# Fitting an antibody to the helices of a tail assembly chaperone

One glutamate stood out on the target, projecting from a helix into a ring of aromatic and positively charged antibody side chains. It belonged to a tail assembly chaperone from Actinomadura, or possibly one domain of that protein, and the binder was an antibody Fv. Every structure and outcome here came from prediction, and none was measured.

The target sequence: MATLSFADLKAKAEQAEKEMGLSFIAKDGKELLLRPLLHLSKTELKNALAHVSVIENDDNDFETRLEAVDQMLVVAADRKDAMRKSLADLPTDARMEIFKAWMEAAQGPEASDSTS

The starting antibody: VH: QVQLQQSDAELVKPGASVKISCKASGYNFVLSFMHWAKQKPEQGLEWIGYIFVLEGRAKYNEKFKGKATLTADKSSSTAYMQLNSLTSEDSAVYFCKRWYGDHWGQGTTLTVSS VL: DIQMTQSPASLSVSVGETVTITCRASENISKFLAWYQQKQGKSPQLLVYAAYNLADGVPSRFSGSGSGTQYSLKINSLQSEDFGSYYCQHYDFFRFTFGGGTRLEIK

Backbone model:
Amino acid sequence: MATLSFADLKAKAEQAEKEMGLSFIAKDGKELLLRPLLHLSKTELKNALAHVSVIENDDNDFETRLEAVDQMLVVAADRKDAMRKSLADLPTDARMEIFKAWMEAAQGPEASDSTS
Amino acid sequence: QVQLQQSDAELVKPGASVKISCKASGYNFVLSFMHWAKQKPEQGLEWIGYIFVLEGRAKYNEKFKGKATLTADKSSSTAYMQLNSLTSEDSAVYFCKRWYGDHWGQGTTLTVSS
Amino acid sequence: DIQMTQSPASLSVSVGETVTITCRASENISKFLAWYQQKQGKSPQLLVYAAYNLADGVPSRFSGSGSGTQYSLKINSLQSEDFGSYYCQHYDFFRFTFGGGTRLEIK
Repeated sequence: MATLSFADLKAKAEQAEKEMGLSFIAKDGKELLLRPLLHLSKTELKNALAHVSVIENDDNDFETRLEAVDQMLVVAADRKDAMRKSLADLPTDARMEIFKAWMEAAQGPEASDSTS
Repeated sequence: QVQLQQSDAELVKPGASVKISCKASGYNFVLSFMHWAKQKPEQGLEWIGYIFVLEGRAKYNEKFKGKATLTADKSSSTAYMQLNSLTSEDSAVYFCKRWYGDHWGQGTTLTVSS
Repeated sequence: DIQMTQSPASLSVSVGETVTITCRASENISKFLAWYQQKQGKSPQLLVYAAYNLADGVPSRFSGSGSGTQYSLKINSLQSEDFGSYYCQHYDFFRFTFGGGTRLEIK
């Protein structure tokens, strides 16, 4: 029977976070990590999923839905103020590009590595 | 790489139902949105809807509410689309498509014939 | 719901010509528009995203333009492999809307 340790499980979780997150060079020139959805705290995940519901709701106008995109990215960021300031200074299409890249990164490493 | 493998062509009678599958590999299926589209012969593409796999929540183009039902099986990384009360207007090629990127299934041809 | 109107529905042209296909949205879509090419019997393949950006491996003879409600795909110096169908697609966060398509045929 294999032995599990808290330290080993925690180290694996932290490594997975780095591998499945998106590294973003913020406006201040320094790196931040956009953490994967399933690696967020329970409260953060609940908040992020509430924003997904805002985005999915056709009754919300475009700007409300785009603000929800920004809020998800801020929730996921390990340097939230740096993320917020970066988003404030980017056009709509750039903010959506970050969002799409972050959501794709959470889906795993490049397929050639993950399928072999 | 990312692959989306759809089930084989179907020949069915009017009034029946059909369930088309789309098996995903090469990425985390659970954290994804899977879309479905319809294409009648020599006609354009129509978006049917998507499923957000993590929450099991589907959203539909109004045109397809009541016609299509989208589901997913997390353990097999497979998305499903069920089409009900089939008529000849449902004869088409149906594609699954990953939300992000340019990954489409190969298409499943549905023929509804008496 | 946003409607996408694509024109022309079909076009008959010769190799070497320049082609422009247009897509009009029922309201401002803020450059959230893609163009796809589809060969007979195949899945669509992405050409352009975010109105202007060529997808990887797409020849530079393709270009996208437009803003607001009016968008265009231009093909300079048409090649024989460019014949097929073309679709615009609006992506509205997680929702999609396709144009009716344009069939590009050899004259």

The prefixes H: and L: mark the antibody's heavy and light chains, and residues without a prefix belong to the target. Numbering runs sequentially along each chain and follows no antibody scheme.

That glutamate was E56. Nearby, the light chain's third loop lay against a hydrophobic patch around I55, F62 and M96, while the heavy chain's first and third loops met the helix carrying M103 and Q107. Each design was built on, and compared with, the best one so far, which we will call the reference.

## 1. Position H:52

The first replacement, F to H at position H:52, was predicted to diminish binding. The phenylalanine, in the second heavy loop, had packed against L49 and V52. Histidine only grazed them and E56, and farther off, H:R98 lost its hydrogen bond to Q107. A smaller, polar ring was probably a poor partner for these aliphatic side chains. The starting antibody remained the reference.

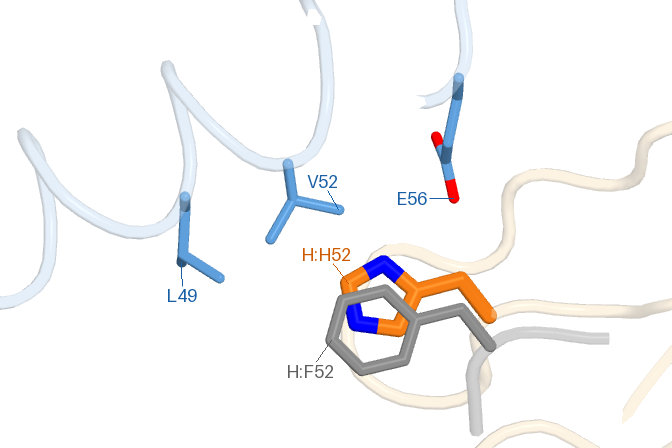
F to H at position H:52 beside L49, V52 and E56, with the old side chain gray, the new one orange and target residues blue. These views use one predicted model apiece and draw its polar contacts as dashes; the text follows the consensus of the predictions, so the two can differ.

## 2. Position L:32

Replacing F with Q at position L:32 was predicted to boost binding. In the first light loop, the ring had touched F62, T92, D93 and M96. Glutamine kept only M96, while L:S30 picked up T92. A flexible amide may have suited the partly polar surroundings, although the contacts alone did not explain the gain. This design became the reference.

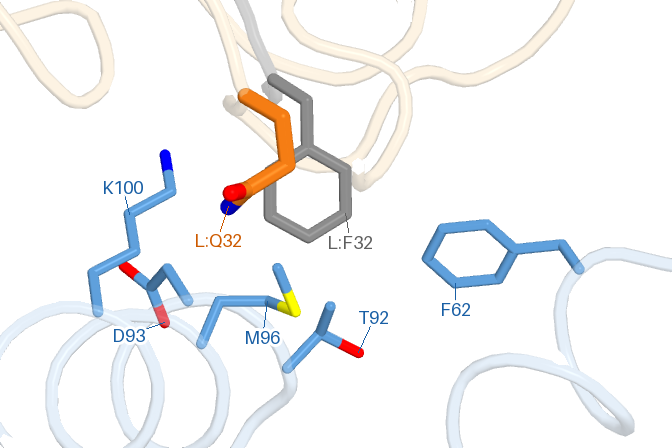
F to Q at position L:32, with F62, T92, D93 and M96.

## 3. Position H:100

Y to P at position H:100 was predicted to be advantageous. Tyrosine had rested on K100 and E104, whereas proline lay against M103, E104 and Q107. The backbone of H:L31 gained a hydrogen bond to Q107 as H:R98 lost its own. Proline restricts the backbone and offers a compact nonpolar surface, which may have helped seat the third heavy loop on this helix. It was carried forward.

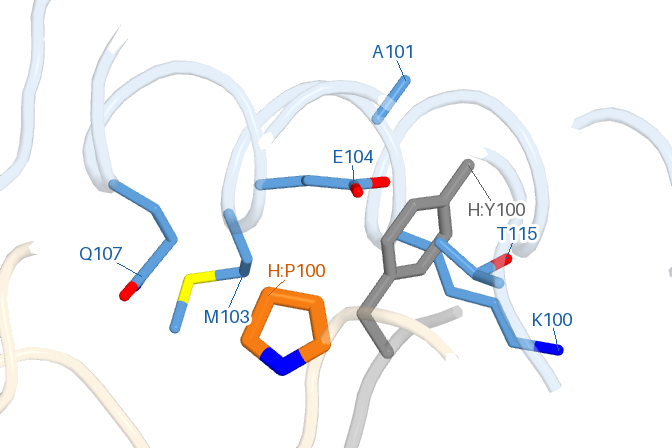
Y to P at position H:100, with K100, M103, E104 and Q107.

## 4. Positions H:26, H:57 and L:30

Together, G to N at position H:26, R to K at position H:57 and S to T at position L:30 were predicted to diminish binding. The asparagine barely reached the target. Lysine preserved the salt bridge to E56, but H:E55 now sat close to that like-charged residue. Threonine gave up serine's packing on T92, and L:Q32 lost M96. This design could not apportion the blame, and none of its replacements was kept.

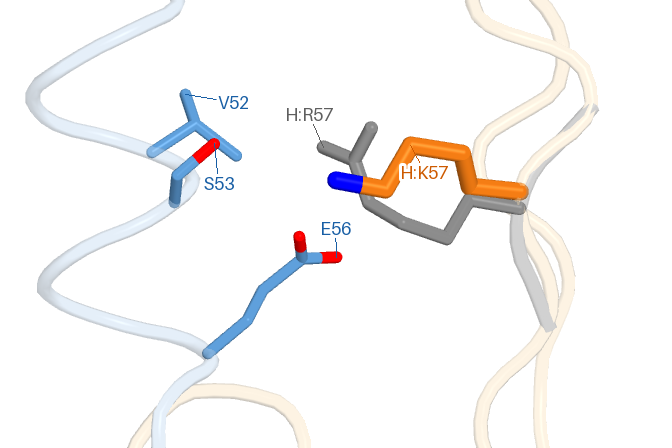
R to K at position H:57, with V52, S53 and E56.

## 5. Position L:94

F to P at position L:94 was predicted to be severely damaging. The phenylalanine had packed against I55, E56 and F99, and with proline the antibody could not be placed with confidence. There were thus no reliable new contacts to read. Losing a large hydrophobic ring, constraining the third light loop, or both could have been responsible. The reference stood.

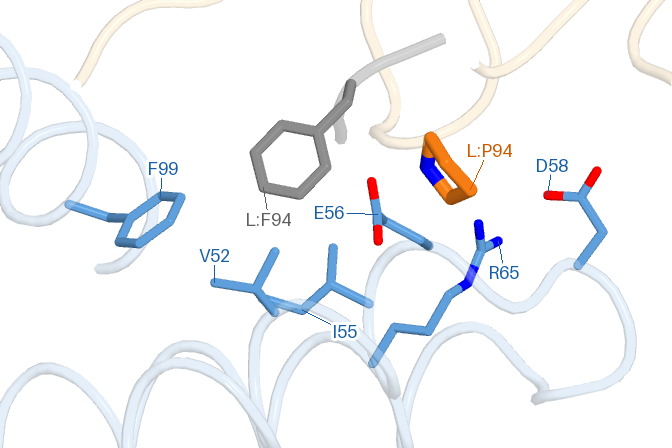
F to P at position L:94, laid onto the reference's pose near I55, E56 and F99.

## 6. Position H:31

L to G at position H:31 was predicted to be tolerated. Leucine had packed on L37, L38 and A106, with a backbone hydrogen bond to Q107. Glycine merely brushed L38, M103 and Q107. Since so much could go with little effect, the leucine apparently contributed less than its contacts suggested. With no gain, the reference stayed.

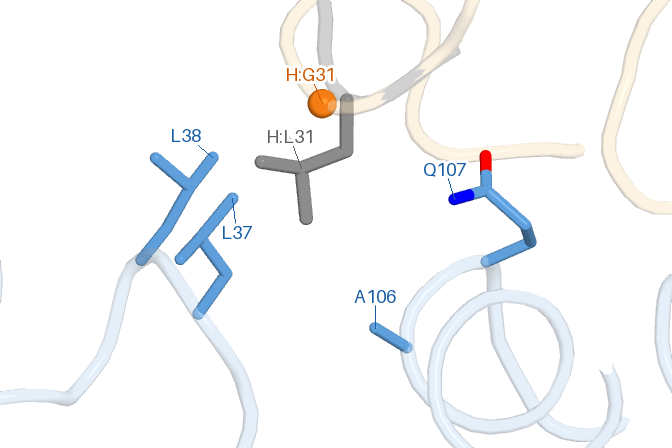
L to G at position H:31, with L37, L38, A106 and Q107.

## 7. Position H:57

On its own, R to K at position H:57 was predicted to weaken binding. Lysine held the salt bridge to E56 and even added a hydrogen bond to S53. As in design 4, however, H:E55 came to lie against L49 and near the negative charge of E56. Arginine's broad guanidinium group may have been better at engaging E56 while keeping the two acids apart. Arginine was retained.

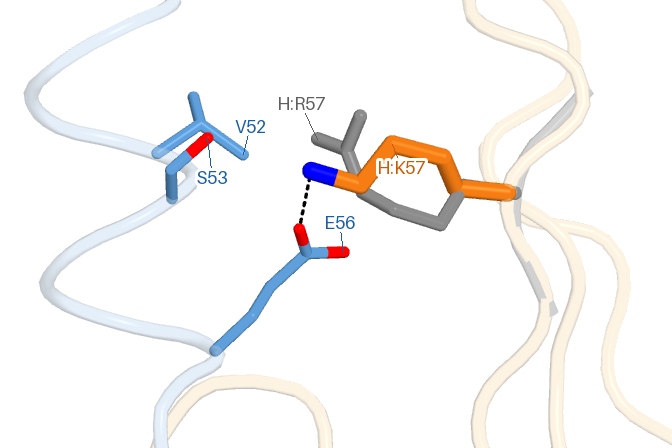
R to K at position H:57, shown with V52, S53 and E56.

## 8. Position L:49

Predicted binding hardly moved with Y to H at position L:49. This framework tyrosine had touched T115, in a loop at the target's end, and histidine made no lasting contact. L:R95 also lost its packing on D58. Both contacts seemed dispensable, and the reference was unchanged.

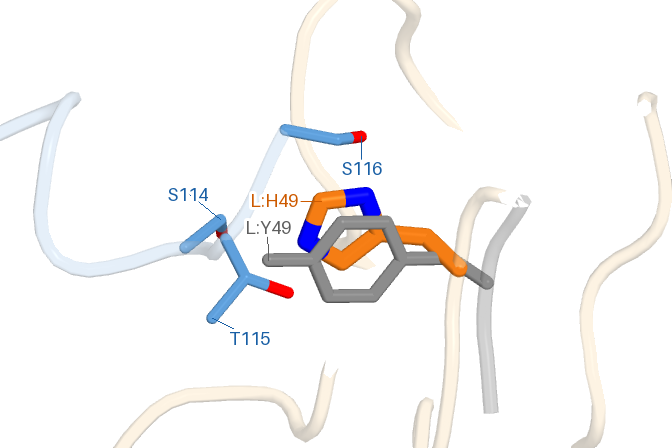
Y to H at position L:49, with S114, T115 and S116.

## 9. Position H:52

F to V at position H:52 was predicted to diminish binding sharply. Valine lost the packing on L49 and V52 and only skimmed E56. A new hydrogen bond from H:K59 to the E56 backbone did not make up for it. Taken with the histidine result, this suggested that the position needed both reach and nonpolar character. Phenylalanine stayed.

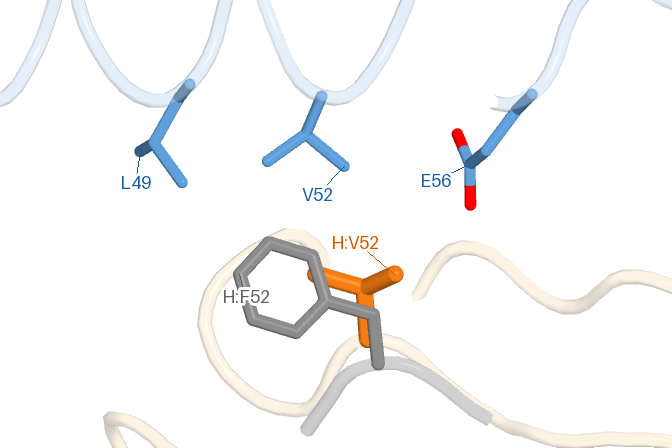
F to V at position H:52, with L49, V52 and E56.

## 10. Positions H:30, H:31 and H:101

The combination of V to T at position H:30, L to V at position H:31 and G to A at position H:101 was predicted to boost binding. Position H:30 had no stable contact before or after. Valine at H:31 packed on L38 and Q107, giving up L37 and A106, and alanine turned a glancing contact with E104 into packing.

Around them, H:S32 settled against Q107, H:F33 met M103, and H:R98 regained its hydrogen bond to Q107, although H:P100 let go of that residue. The heavy loops may have fitted the helix more closely, but no single replacement could take the credit. All three entered the new reference.

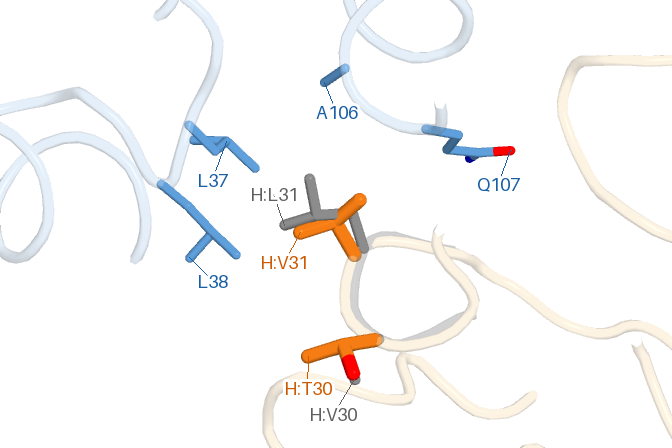
L to V at position H:31 and V to T at position H:30, with L37, L38, A106 and Q107.

## 11. Position L:93

F to I at position L:93 left predicted binding about level. The ring had sat among I55, F62, R65, L66, V69 and M96, and isoleucine kept all but L66. This hydrophobic patch apparently did not require an aromatic side chain. The reference kept its phenylalanine.

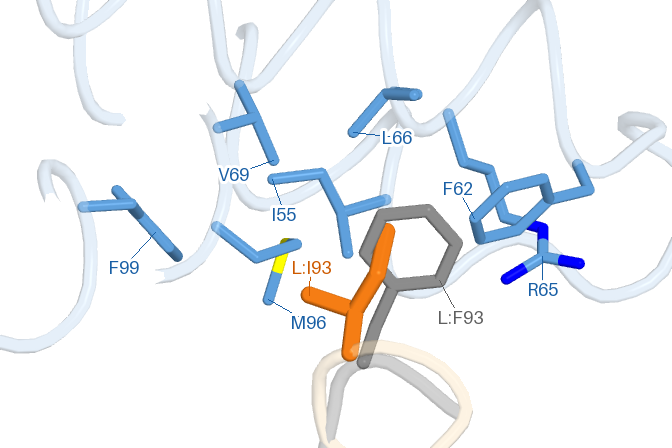
F to I at position L:93, among I55, F62, R65, L66, V69 and M96.

## 12. Position L:31

The replacement K to N at position L:31 was predicted to be neutral. Lysine had packed against D93 without forming a salt bridge, and the shorter asparagine scarcely reached it. The opposite charges had probably been contributing little. The replacement was not adopted.

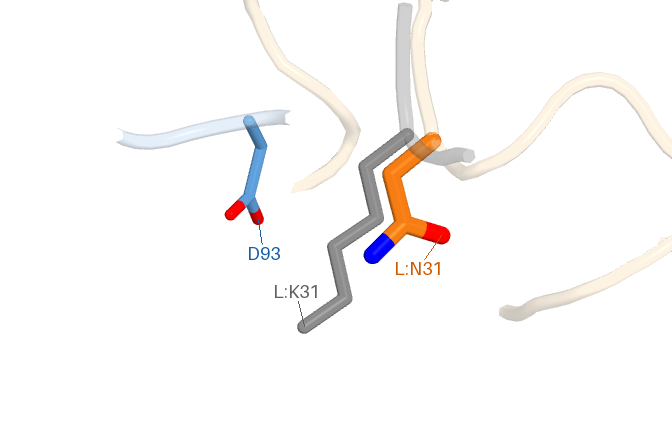
K to N at position L:31, beside D93.

## 13. Positions L:52, L:92 and L:93

Y to D at position L:52, D to E at position L:92 and F to K at position L:93 were jointly predicted to be highly damaging. No trustworthy pose emerged. Previously, L:Y52 had made no consistent contact, L:D92 had paired with R65, and L:F93 had filled the hydrophobic patch. Lysine was the natural suspect, since it would bring a positive charge among nonpolar residues and next to R65, but it was not tested alone. The reference held.

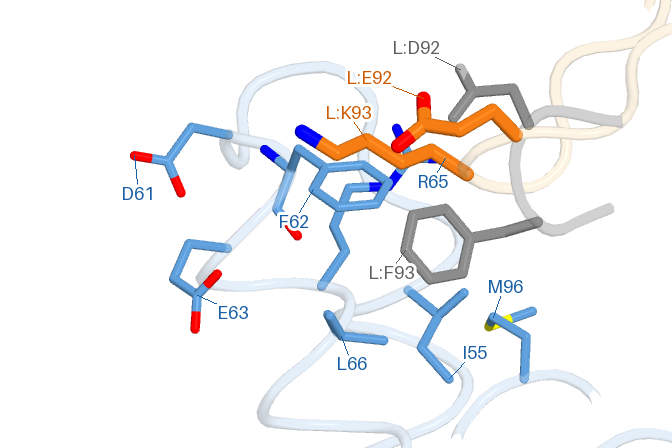
F to K at position L:93 and D to E at position L:92, laid onto the reference's pose near I55, F62, R65, L66 and M96.

## 14. Position H:59

K to N at position H:59 was predicted to be tolerated. Lysine's packing against E56 gave way to a hydrogen bond from the amide. With H:R57 already supplying a salt bridge, a neutral polar partner seemed to serve equally well here. The reference did not change.

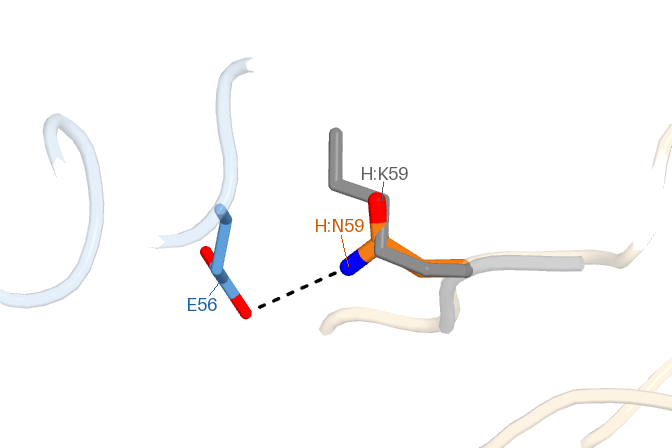
K to N at position H:59, beside E56.

## 15. Position L:50

A to R at position L:50 made no appreciable difference to predicted binding. Alanine in the second light loop had packed on E97, and arginine did the same while adding a salt bridge. The cost of taking charged groups out of water may have offset that attraction. Alanine remained.

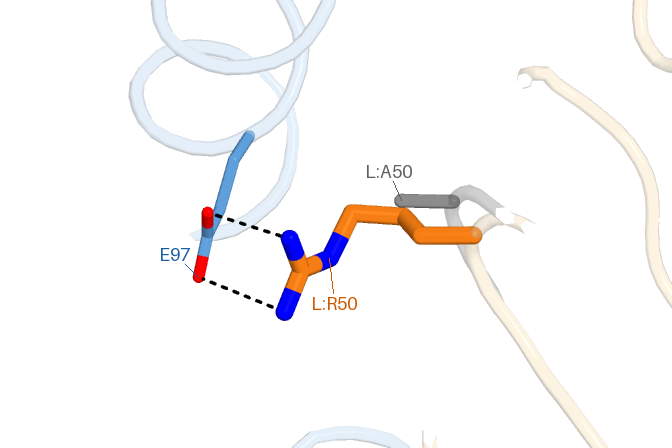
A to R at position L:50, beside E97.

## 16. Positions H:26, H:27 and L:93

G to F at position H:26, Y to E at position H:27 and F to W at position L:93 were predicted to be tolerated as a set. The new phenylalanine only grazed E110, and glutamate lost tyrosine's packing on Q107. The hydrogen bonds to Q107 shifted from H:N28 and H:R98 to the backbones of H:V31 and H:A101. Tryptophan kept every partner of L:F93, suggesting room for a larger ring, though opposing effects could have cancelled. Nothing was carried forward.

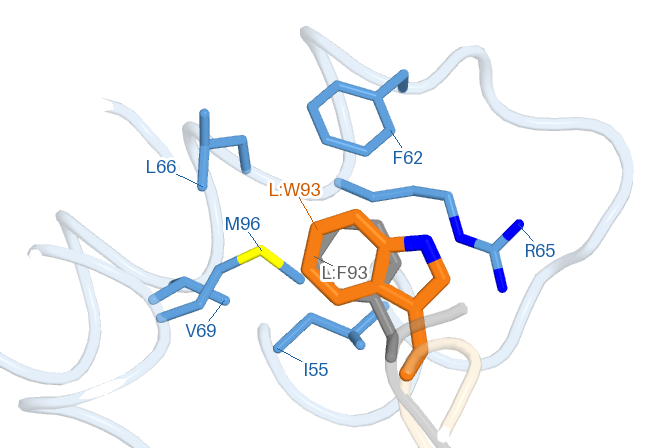
F to W at position L:93, among I55, F62, R65, L66, V69 and M96.

## 17. Position L:95

With R to K at position L:95, binding was predicted to stay much the same. Lysine lost arginine's packing on D58 but preserved the salt bridge. In contrast to H:57, either positive side chain seemed adequate opposite this loop aspartate. The reference kept arginine.

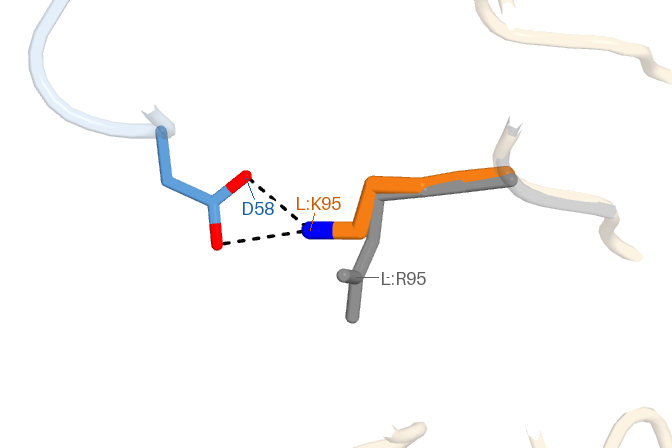
R to K at position L:95, beside D58.

## 18. Positions H:28, L:49 and L:92

N to G at position H:28, Y to V at position L:49 and D to M at position L:92 were together predicted to leave binding essentially unchanged. Glycine kept the backbone hydrogen bond to Q107, which needed no side chain, and L:49 remained marginal. Methionine traded the R65 salt bridge for packing on F62 and M96, while H:F33 and H:W99 lost contact with M103, and the latter with F99 too. Gains and losses may have balanced, and the reference stayed in place.

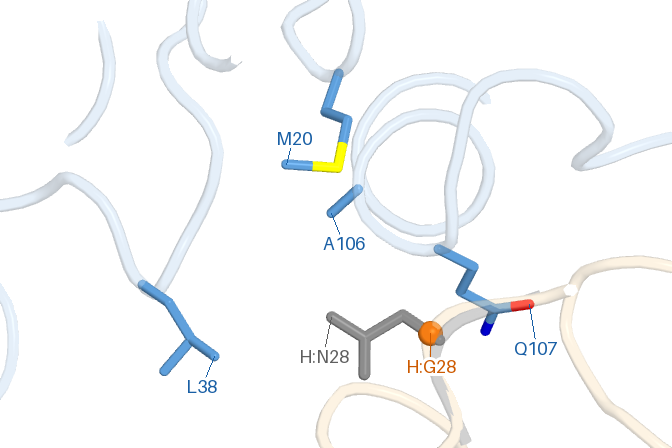
N to G at position H:28, with M20, L38, A106 and Q107.

## What the target wanted from a binder

The best overall was design 10, predicted to bind far better than the starting antibody, with a confidently modelled interface. It carried L:Q32, H:P100, H:T30, H:V31 and H:A101.

Its sequence: VH: QVQLQQSDAELVKPGASVKISCKASGYNFTVSFMHWAKQKPEQGLEWIGYIFVLEGRAKYNEKFKGKATLTADKSSSTAYMQLNSLTSEDSAVYFCKRWPADHWGQGTTLTVSS VL: DIQMTQSPASLSVSVGETVTITCRASENISKQLAWYQQKQGKSPQLLVYAAYNLADGVPSRFSGSGSGTQYSLKINSLQSEDFGSYYCQHYDFFRFTFGGGTRLEIK

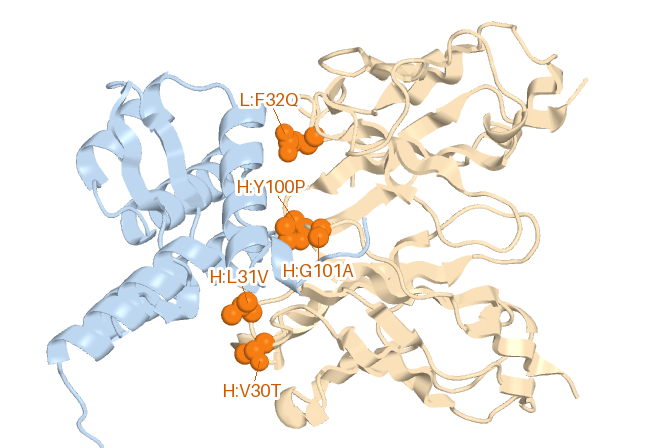
The final complex, with the target pale blue, the antibody pale orange and side chains that differ from the start as orange spheres.

The predictions favored large hydrophobic side chains at the heart of the interface: phenylalanine at H:52 against L49 and V52, and at L:94 against I55 and F99. The patch facing L:93 accepted phenylalanine, isoleucine and, alongside other replacements, tryptophan. Opposite E56, they favored arginine at H:57, while D58 accepted either arginine or lysine at L:95.

Along the helix bearing M103, E104 and Q107, they favored a compact proline at H:100 and, as a group, H:T30, H:V31 and H:A101. Near M96, glutamine at L:32 did better than phenylalanine.

They argued against a smaller or more polar residue at H:52, proline at L:94, lysine at H:57 and, less certainly, a charge at L:93. An extra salt bridge to E97 brought no predicted gain, so the model favored fitting the hydrophobic patches and keeping arginine on E56 over simply adding contacts.